# Side-chain swaps in an antibody against GroES

The target is the co-chaperonin GroES: MRLKPLGDRVVVKVIQAEEVTKGGVILPGTAKEKPQQGEVVAVGTGEYIDGKKVELEVKVGDRVIFSKYAGTEVKLDGEEYLLLRESDILAIIE

The starting antibody Fv, numbered sequentially along each chain, is: VH: EVQLVQSGAEVKKPGESLKISCKGSGYDFTSYYIGWVRQMPGKGLEWMGDIFPGDSSTYYSEKFKVQVTISADKSISTAYLQWSSLKASDTAMYYCARGLTPFRDKLAYWGQGTLVTVSS VL: DIVMTQTPLSLSVTPGQPASISCRSSQSLLFSNGKNALHWYLQKPGQSPQLLIYEASNRFEGVPDRFSGSGSGTDFTLKISRVEAEDVGVYYCMQDIQAPETFGQGTKVEIK

The two are predicted to dock like this:
């Protein structure tokens, strides 16, 4: 069973970001508050604008940042996900 | 099974620094928020902020944002609450608590509390 | 900030009688999926808080079925069908829909 979001919705799961790694260190920024990261596991079908379908910019596999207070928790097959609108995503980590 | 064990009680003077700890066990420490809650003597509960140790994301109540720092060391499954300069008004019980689910604080599992007393 | 208002602030109950605690939020706690970001806690004397009810109506594991939660949006109720001596303490409602997460002022429940 899998979750297929509609419209401009995106499904994310928590990710583990490295803070200390062998050979390199990934440190949080200097900002006191740091928004949550997630991995996109499904993207919506897009929305029609002026009769044309506009697909989401976010793609499956993208790492994104968002506020944890955005979106709705969804549990599927014992796994926890977060259902967001694309507009809730602050950035894609490239 | 899930346990949060906090560091022991502290007696400090105004102006001193302090770092108290909250060690989690019985679960994947990096997959859940740890929140910090203050209870002043005879008063109710106040959410101070939280951390998601997996990605170090943090949120603060604006009331506490300048006064404390929340951090975690996932290599030893420990979250921290830290003051650079204590005030007498920081005298309180401090709890850490773990969320029930990965994305929200639904604080389900609580530490035993750390009593911090700040007096001259 | 979302203000959480509990009534009453204090409650004396004869053992075996029901008790009811109200919690009102200054903003809706309802998600579009029908779940409410409203949770109930009990702090017994000398103890850490413990989760009783999450998402308005779900009992946490190990919580007796004499505890029930109801309500939606801005108005929520915790009910204890038959108060027992072990139920004494301070009850808090709490929201986690937005930062800062906030608790109600607490309702002290005593046995008379």
């Amino acid at each position: 069973m899998r979750l297929k979001p509609l419209g401009d919705r995106v499904v994310v799961k928590v990710i583990q970001a490295e803070e200390v790694t062998k050979g390199g260190v990934i440190l949080p920024g200097t900002a006191k508050e740091k928004p949550q990261q997630g991995e996109v596991v499904a993207v919506g079908t897009g929305e029609y604008i002026d009769g044309k379908k506009v697909e989401l910019e976010v793609k499956v596999g993208d790492r994104v940042i968002f506020s944890k207070y955005a979106g709705t928790e969804v549990k599927l097959d014992g796994e926890e996900y977060l259902l967001l609108r694309e507009s809730d995503i602050l950035a894609i980590i490239e | 099974e899930v346990q949060l064990v906090q560091s022991g009680a502290e007696v400090k003077k105004p102006g001193e620094s302090l770092k108290i700890s909250c060690k989690g066990s019985g679960y994947d420490f990096t997959s859940y928020y740890i929140g910090w809650v203050r209870q002043m003597p005879g008063k109710g509960l106040e959410w101070m902020g939280d951390i998601f140790p997996g990605d170090s994301s943090t949120y603060y109540s604006e009331k506490f944002k300048v006064q404390v720092t929340i951090s975690a060391d996932k290599s030893i499954s420990t979250a921290y609450l830290q003051w650079s300069s204590l005030k007498a008004s920081d005298t309180a019980m401090y709890y850490c608590a773990r969320g029930l689910t990965p994305f929200r604080d639904k604080l389900a599992y609580w530490g035993q509390g750390t009593l911090v007393t700040v007096s001259s | 900030d979302i203000v959480m208002t509990q009534t009453p602030l204090s409650l004396s109950v004869t053992p075996g009688q029901p008790a009811s605690i109200s919690c009102r939020s200054s903003q809706s706690l309802l998600f579009s999926n029908g779940k409410n970001a409203l949770h109930w806690y009990l702090q017994k004397p000398g103890q850490s808080p413990q989760l009783l009810i999450y998402e308005a109506s779900n009992r946490f594991e190990g919580v007796p079925d004499r505890f029930s939660g109801s309500g939606s949006g801005t108005d929520f109720t915790l009910k204890i069908s038959r108060v027992e001596a072990e139920d004494v303490g301070v009850y808090y409602c709490m929201q986690d829909i937005q930062a800062p997460e906030t608790f109600g002022q607490g309702t002290k429940v005593e046995i008379k």

All structures here are model-generated, and all binding effects are predicted from them rather than measured.

## Design 1

Heavy-chain Tyr33→Trp and Thr58→Lys come together. Tyr33 lies against target Gln36 and Lys68, hydrogen-bonding to Gln36; Thr58 bonds to the target backbone at Lys32 and Lys34. Following these swaps, predicted binding improves, and this becomes the reference, the best design so far and the base for further swaps.

Trp33 keeps the packing without the hydrogen bond, while Lys58 retains only backbone pairing with Lys34. Heavy-chain Ser57 and Pro102 gain hydrogen bonds. The broader ring may help, but neither swap is tested alone.

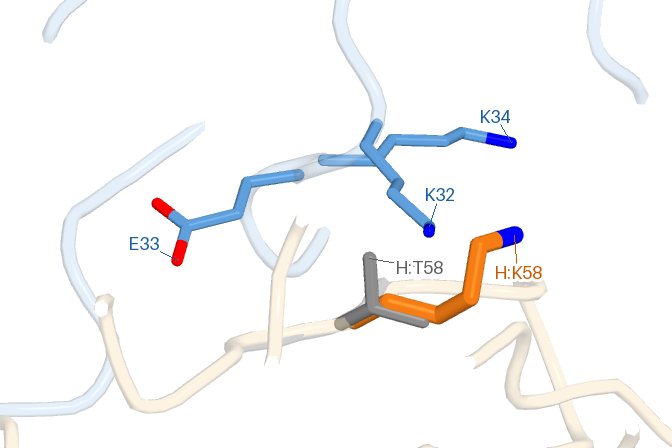
Heavy-chain Thr58→Lys beside target Lys32, Glu33 and Lys34, with the old side chain gray, the new orange and target residues blue. Each close-up shows one of several predicted models, with close polar atoms joined by dashes; the text goes by what most predictions agree on, which may be fewer bonds.

## Design 2

Heavy-chain Ser56→Thr accompanies Arg104→Leu. Ser56 grazes target Lys34; Arg104 hydrogen-bonds to the backbone of target Lys68, Tyr69 and Gly71 and rests against Tyr69 and Glu73. The modelled interaction loses much strength against the reference.

No reliable pose emerges. Leucine's side chain cannot donate hydrogen bonds, a plausible cause, though Thr56 may contribute.

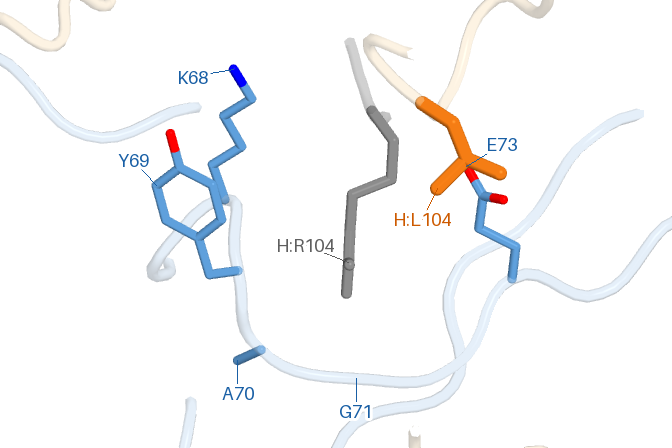
Heavy-chain Arg104→Leu, overlaid on the reference pose, near target Lys68 to Gly71 and Glu73.

## Design 3

Heavy-chain Trp33→Met replaces the ring lying against target Gln36 and Lys68. The swap is predicted to be strongly unfavorable for binding.

The antibody cannot be placed with confidence. Flexible methionine probably substitutes poorly for a flat aromatic surface.

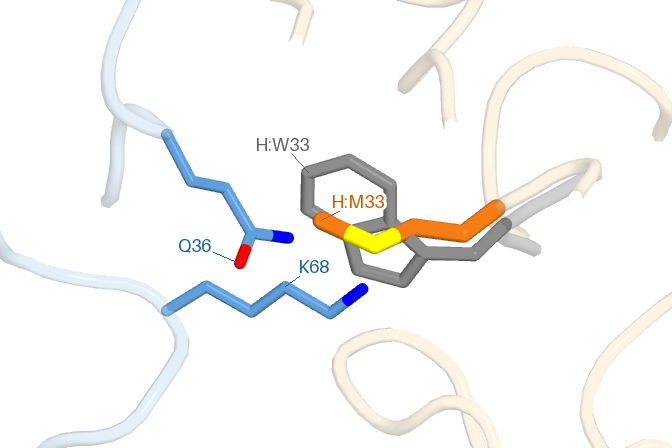
Heavy-chain Trp33→Met, overlaid on the reference pose, beside target Gln36 and Lys68.

## Design 4

Light-chain Ile97→Pro changes a residue that only brushes target Tyr69. Predicted affinity comes out far behind the reference.

The pose is uncertain, and so marginal a contact does not explain the loss.

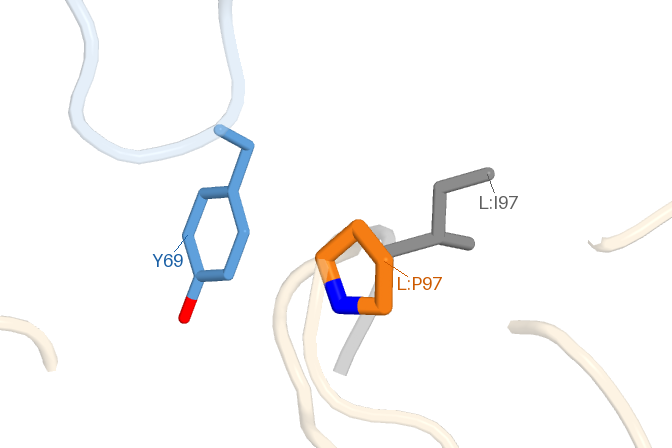
Light-chain Ile97→Pro, overlaid on the reference pose, near target Tyr69.

## Design 5

The heavy-chain swaps are Ser31→Asp, Tyr59→Phe, Arg104→Phe and Lys106→Phe. Ser31 skims target Gln16, Tyr59 and Arg104 hydrogen-bond to the backbone of the target's Lys68 loop, and Lys106 forms a salt bridge with target Glu73. Following these swaps, predicted binding is severely impaired.

The new contacts are unresolved. Phenylalanine cannot make those polar bonds, which may explain the collective loss.

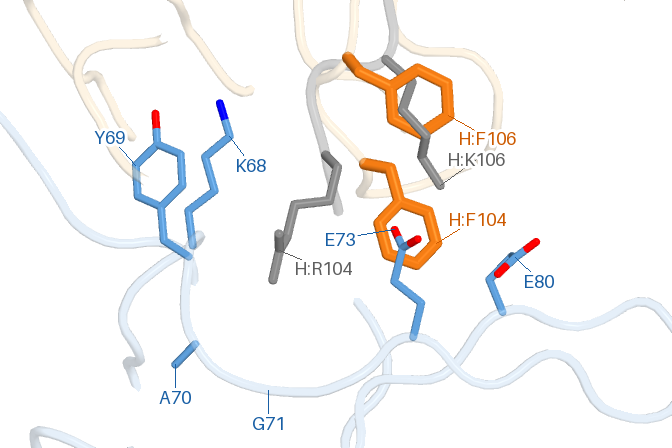
Heavy-chain Arg104→Phe and Lys106→Phe, overlaid on the reference pose, near target Lys68 to Gly71, Glu73 and Glu80.

## Design 6

This design combines heavy-chain Trp33→Arg, Asp55→Ser, Phe103→Ile and Arg104→Tyr. Trp33 and Asp55 meet target Gln36, Arg104 holds the target's Lys68 loop, and Phe103 nestles among target residues including Val14, Phe66, Tyr81 and Leu82. The computed interaction is far weaker than the reference's.

No dependable arrangement appears. Isoleucine may underfill the hydrophobic patch, and Arg33 may repel target Lys68, but the effects cannot be separated.

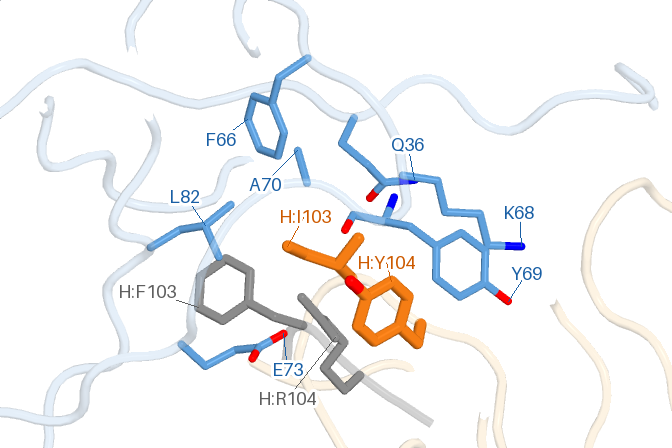
Heavy-chain Phe103→Ile and Arg104→Tyr among target residues including Phe66, Lys68, Tyr69, Glu73 and Leu82.

## Design 7

Light-chain Phe31→Ser joins Glu101→Ile. Phe31 scarcely reaches target Tyr69 and Gly71, whereas Glu101 salt-bridges target Lys68 and hydrogen-bonds to Tyr69. The pair is predicted to be highly unfavorable for binding.

The model finds no convincing pose. Losing a charge partner for Lys68 seems the likelier cause.

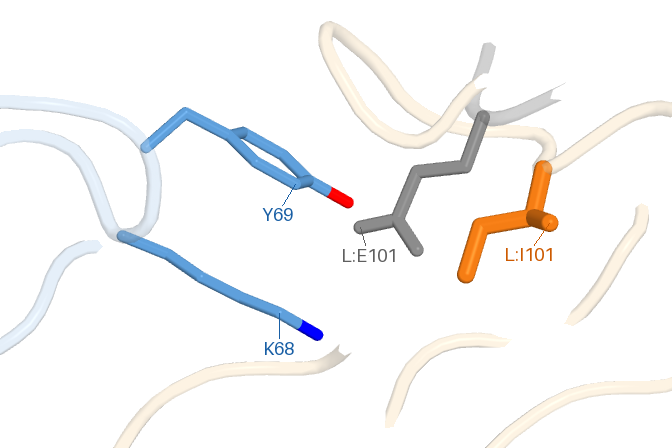
Light-chain Glu101→Ile beside target Lys68 and Tyr69.

## Design 8

The heavy chain takes Thr30→Tyr, Trp33→Gln, Tyr59→Phe and Thr101→Lys. Thr30 grazes target Gln16, Trp33 and Tyr59 lean on target Lys68, and Thr101 hydrogen-bonds to target Glu73. Expected affinity falls far behind the reference.

Placement is unreliable. Removing the ring at position 33 may contribute, as design 3 suggests.

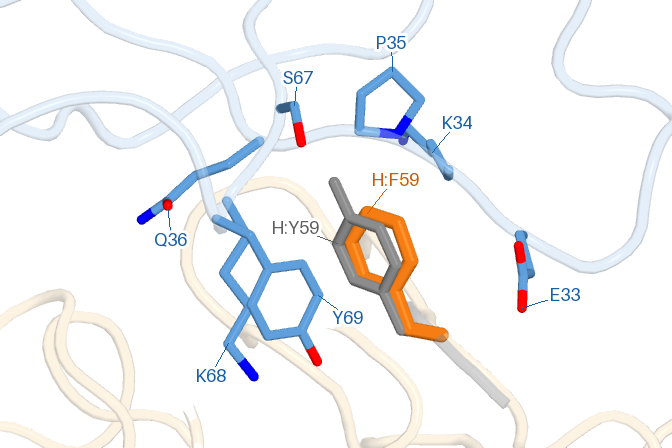
Heavy-chain Tyr59→Phe, overlaid on the reference pose, near target Glu33 to Gln36 and Ser67 to Tyr69.

## Design 9

Heavy-chain Ser57→Leu comes with light-chain Ile97→Trp. Ser57 hydrogen-bonds to the target backbone from Lys34 to Gln36; Ile97 brushes target Tyr69. Following these swaps, modelled binding deteriorates sharply.

No trustworthy contacts can be read. Both side chains grow, so crowding at either site is possible.

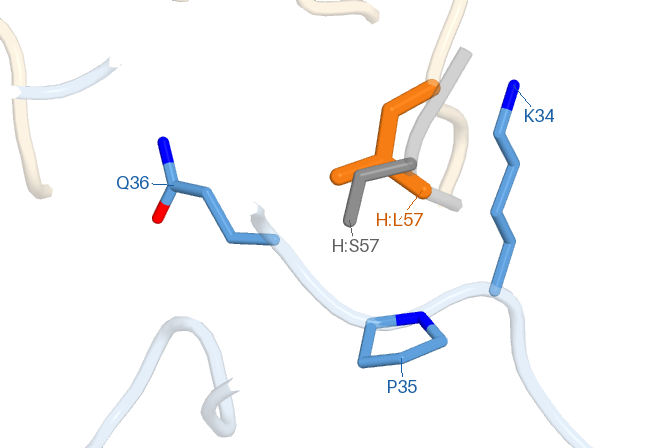
Heavy-chain Ser57→Leu beside target Lys34, Pro35 and Gln36.

## Design 10

Heavy-chain Ser57→Ala removes the hydroxyl from that same serine, which also rests against target Gln36. The predicted interaction gains strength, and this design becomes the reference.

Ala57 keeps the Gln36 packing without the hydrogen bonds. Those bonds perhaps fail to repay the cost of stripping water from the hydroxyl; small size seems to matter more.

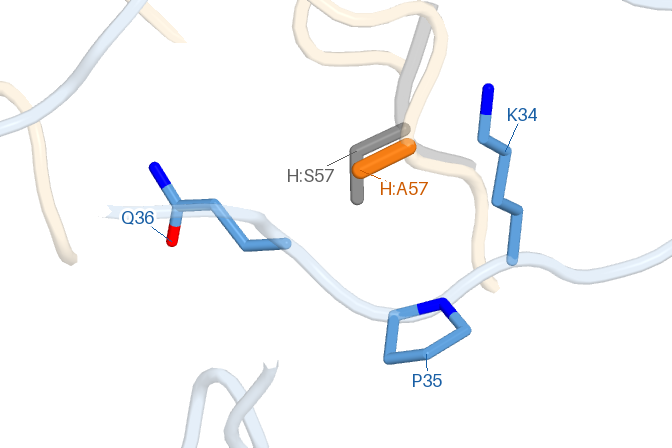
Heavy-chain Ser57→Ala beside target Lys34, Pro35 and Gln36.

## Design 11

Heavy-chain Lys58→Thr is paired with light-chain Ile97→Pro. Lys58 bonds to the target backbone at Gly29 and Lys34, while Ile97 skims target Tyr69. The combination is predicted to be unfavorable for binding.

The antibody shifts: Thr58 has no stable contact, Pro97 presses against Tyr69, and heavy-chain Asp50 gains a salt bridge to target Lys34, while heavy-chain Thr30 and Asp55 lose contacts. Design 4 casts suspicion on the proline.

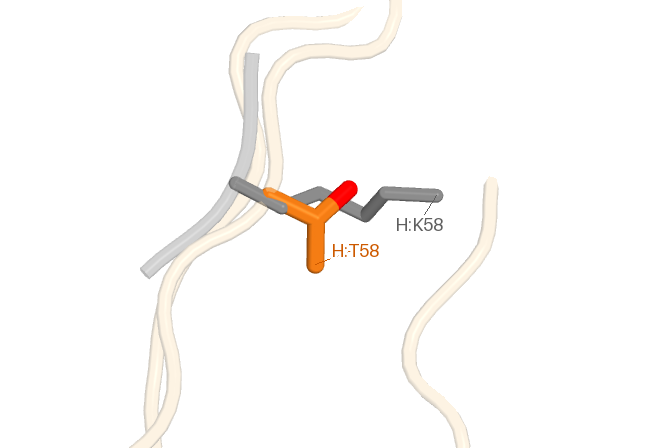
Heavy-chain Lys58→Thr, with the reference binder overlaid on the new pose and no target residue close enough to draw.

## Design 12

Heavy-chain Lys58→Ala accompanies light-chain Phe31→Ile. Lys58 holds the target backbone at Gly29 and Lys34; Phe31 grazes target Tyr69 and Gly71. Computed affinity comes out behind the reference.

The pose again moves, leaving Ala58 without a steady partner and Ile31 just reaching Tyr69. Lost backbone pairing with Lys34 may matter, though either swap could cause the shift.

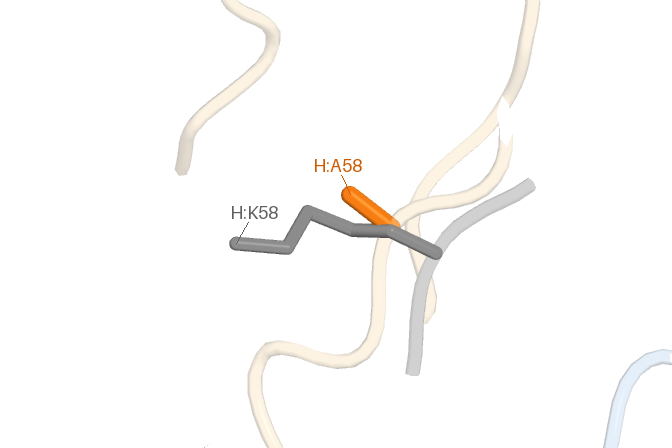
Heavy-chain Lys58→Ala, with the reference binder overlaid on the new pose and no target residue within drawing range.

## Design 13

Heavy-chain Lys58→Thr and Pro102→Arg join light-chain Ser32→Glu and Lys35→Asn. Lys58 bonds to target Gly29 and Lys34, Pro102 rests on target Glu80, Ser32 brushes target Thr72, and Lys35 has no lasting contact. Following these swaps, predicted binding improves, giving a new reference.

Thr58 hydrogen-bonds to the target backbone at Lys32 and Lys34. Arg102 lies against target Val14 and Glu80, bonding to Glu80 through its own backbone, and Glu32 salt-bridges target Arg85. These additions plausibly help, though none is isolated. Thr58 also appears in design 11, so it is evidently tolerated in some combinations.

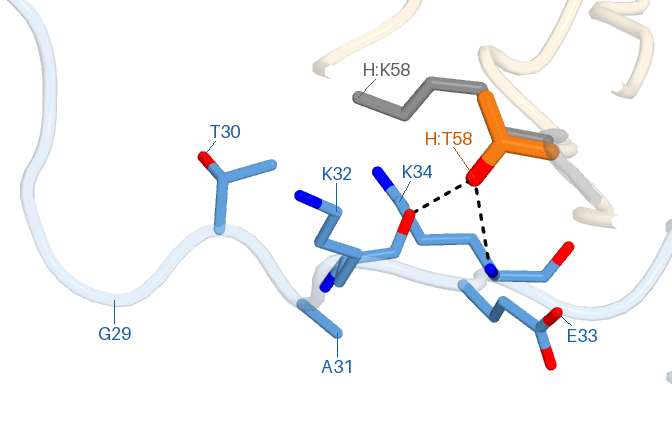
Heavy-chain Lys58→Thr beside the target stretch from Gly29 to Lys34.

## Design 14

Heavy-chain Phe52→Trp comes with light-chain Glu55→Pro. Phe52 sits against target Val14, and Glu55 lies near the like-charged target Glu73. The modelled interaction loses much of the reference's strength.

The binding geometry is unresolved. Tryptophan's bulk or proline's backbone constraint may outweigh any relief of repulsion.

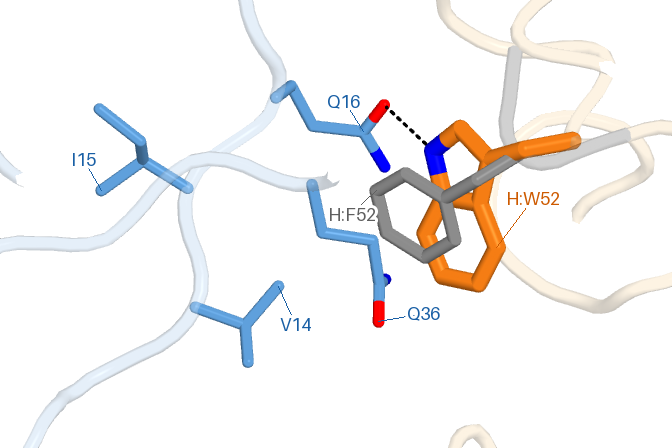
Heavy-chain Phe52→Trp near target Val14, Ile15, Gln16 and Gln36.

## Design 15

Heavy-chain Tyr59→Asp replaces a ring resting on target Lys68. The swap is predicted to be unfavorable for binding.

Asp59 salt-bridges Lys68 but approaches target Glu33, and hydrogen bonds to target Gln16 and Ala17 disappear elsewhere. Repulsion and lost packing probably cost more than the bridge supplies, especially as Lys68 already has acidic partners.

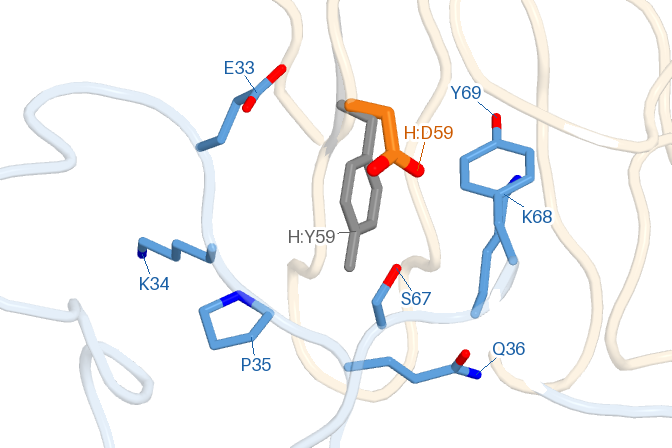
Heavy-chain Tyr59→Asp near target Glu33 to Gln36 and Ser67 to Tyr69.

## Design 16

Light-chain Ile97→Pro is made in the current reference, where Ile97 still grazes target Tyr69. Predicted affinity comes out about even, and the reference stays.

Pro97 also hardly reaches Tyr69, while contacts elsewhere are both gained and lost. The contrast with design 4 suggests that this swap's cost depends on the surrounding sequence.

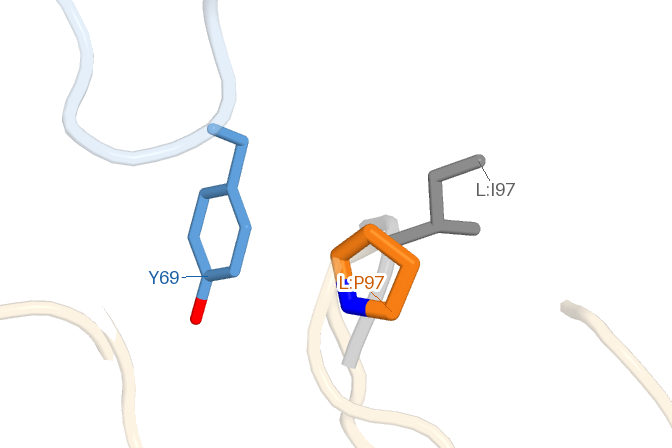
Light-chain Ile97→Pro beside target Tyr69.

## What GroES wants from a binder

Design 13 is the best overall, with predicted binding far better than the start and a moderately confident interface. It carries heavy-chain Tyr33→Trp, Ser57→Ala and Pro102→Arg, plus light-chain Ser32→Glu and Lys35→Asn; heavy-chain position 58 returns to threonine.

Its sequence is: VH: EVQLVQSGAEVKKPGESLKISCKGSGYDFTSYWIGWVRQMPGKGLEWMGDIFPGDSATYYSEKFKVQVTISADKSISTAYLQWSSLKASDTAMYYCARGLTRFRDKLAYWGQGTLVTVSS VL: DIVMTQTPLSLSVTPGQPASISCRSSQSLLFENGNNALHWYLQKPGQSPQLLIYEASNRFEGVPDRFSGSGSGTDFTLKISRVEAEDVGVYYCMQDIQAPETFGQGTKVEIK

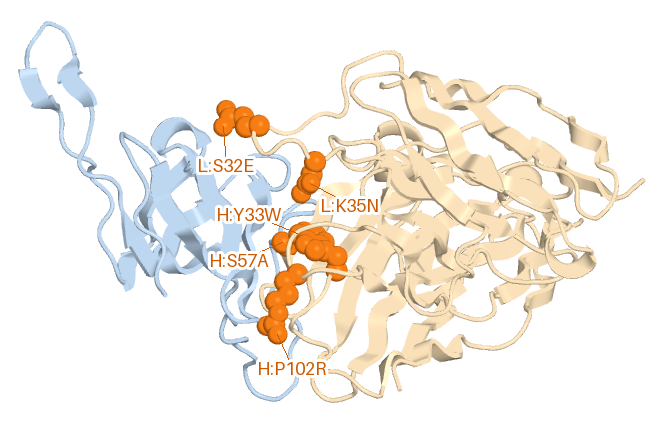
The final complex, with GroES pale blue, the antibody pale orange and side chains that differ from the start as orange spheres.

The predictions favor heavy-chain aromatics for packing: Trp33 against target Gln36 and Lys68, Tyr59 against Lys68, Phe52 against Val14, and Phe103 in the patch around target Phe66 and Leu82. They also favor a small residue at heavy-chain 57 and backbone pairing between heavy-chain 58 and target Lys34.

The favored interface matches charges as well. Target Lys68 meets heavy-chain Asp50 and Asp105 and light-chain Glu101; target Glu73 meets heavy-chain Lys106; target Arg85 meets light-chain Glu32. Heavy-chain Arg104 donates hydrogen bonds to the Lys68 loop, and Arg102 reaches target Val14 and Glu80.

The predictions disfavor methionine at heavy-chain 33 and aspartate at 59. Less certainly, because the swaps come in groups, they disfavor bulk at heavy-chain 57 and hydrophobic replacements for heavy-chain Arg104, Lys106 or light-chain Glu101. Proline at light-chain 97 is predicted to be neutral at best.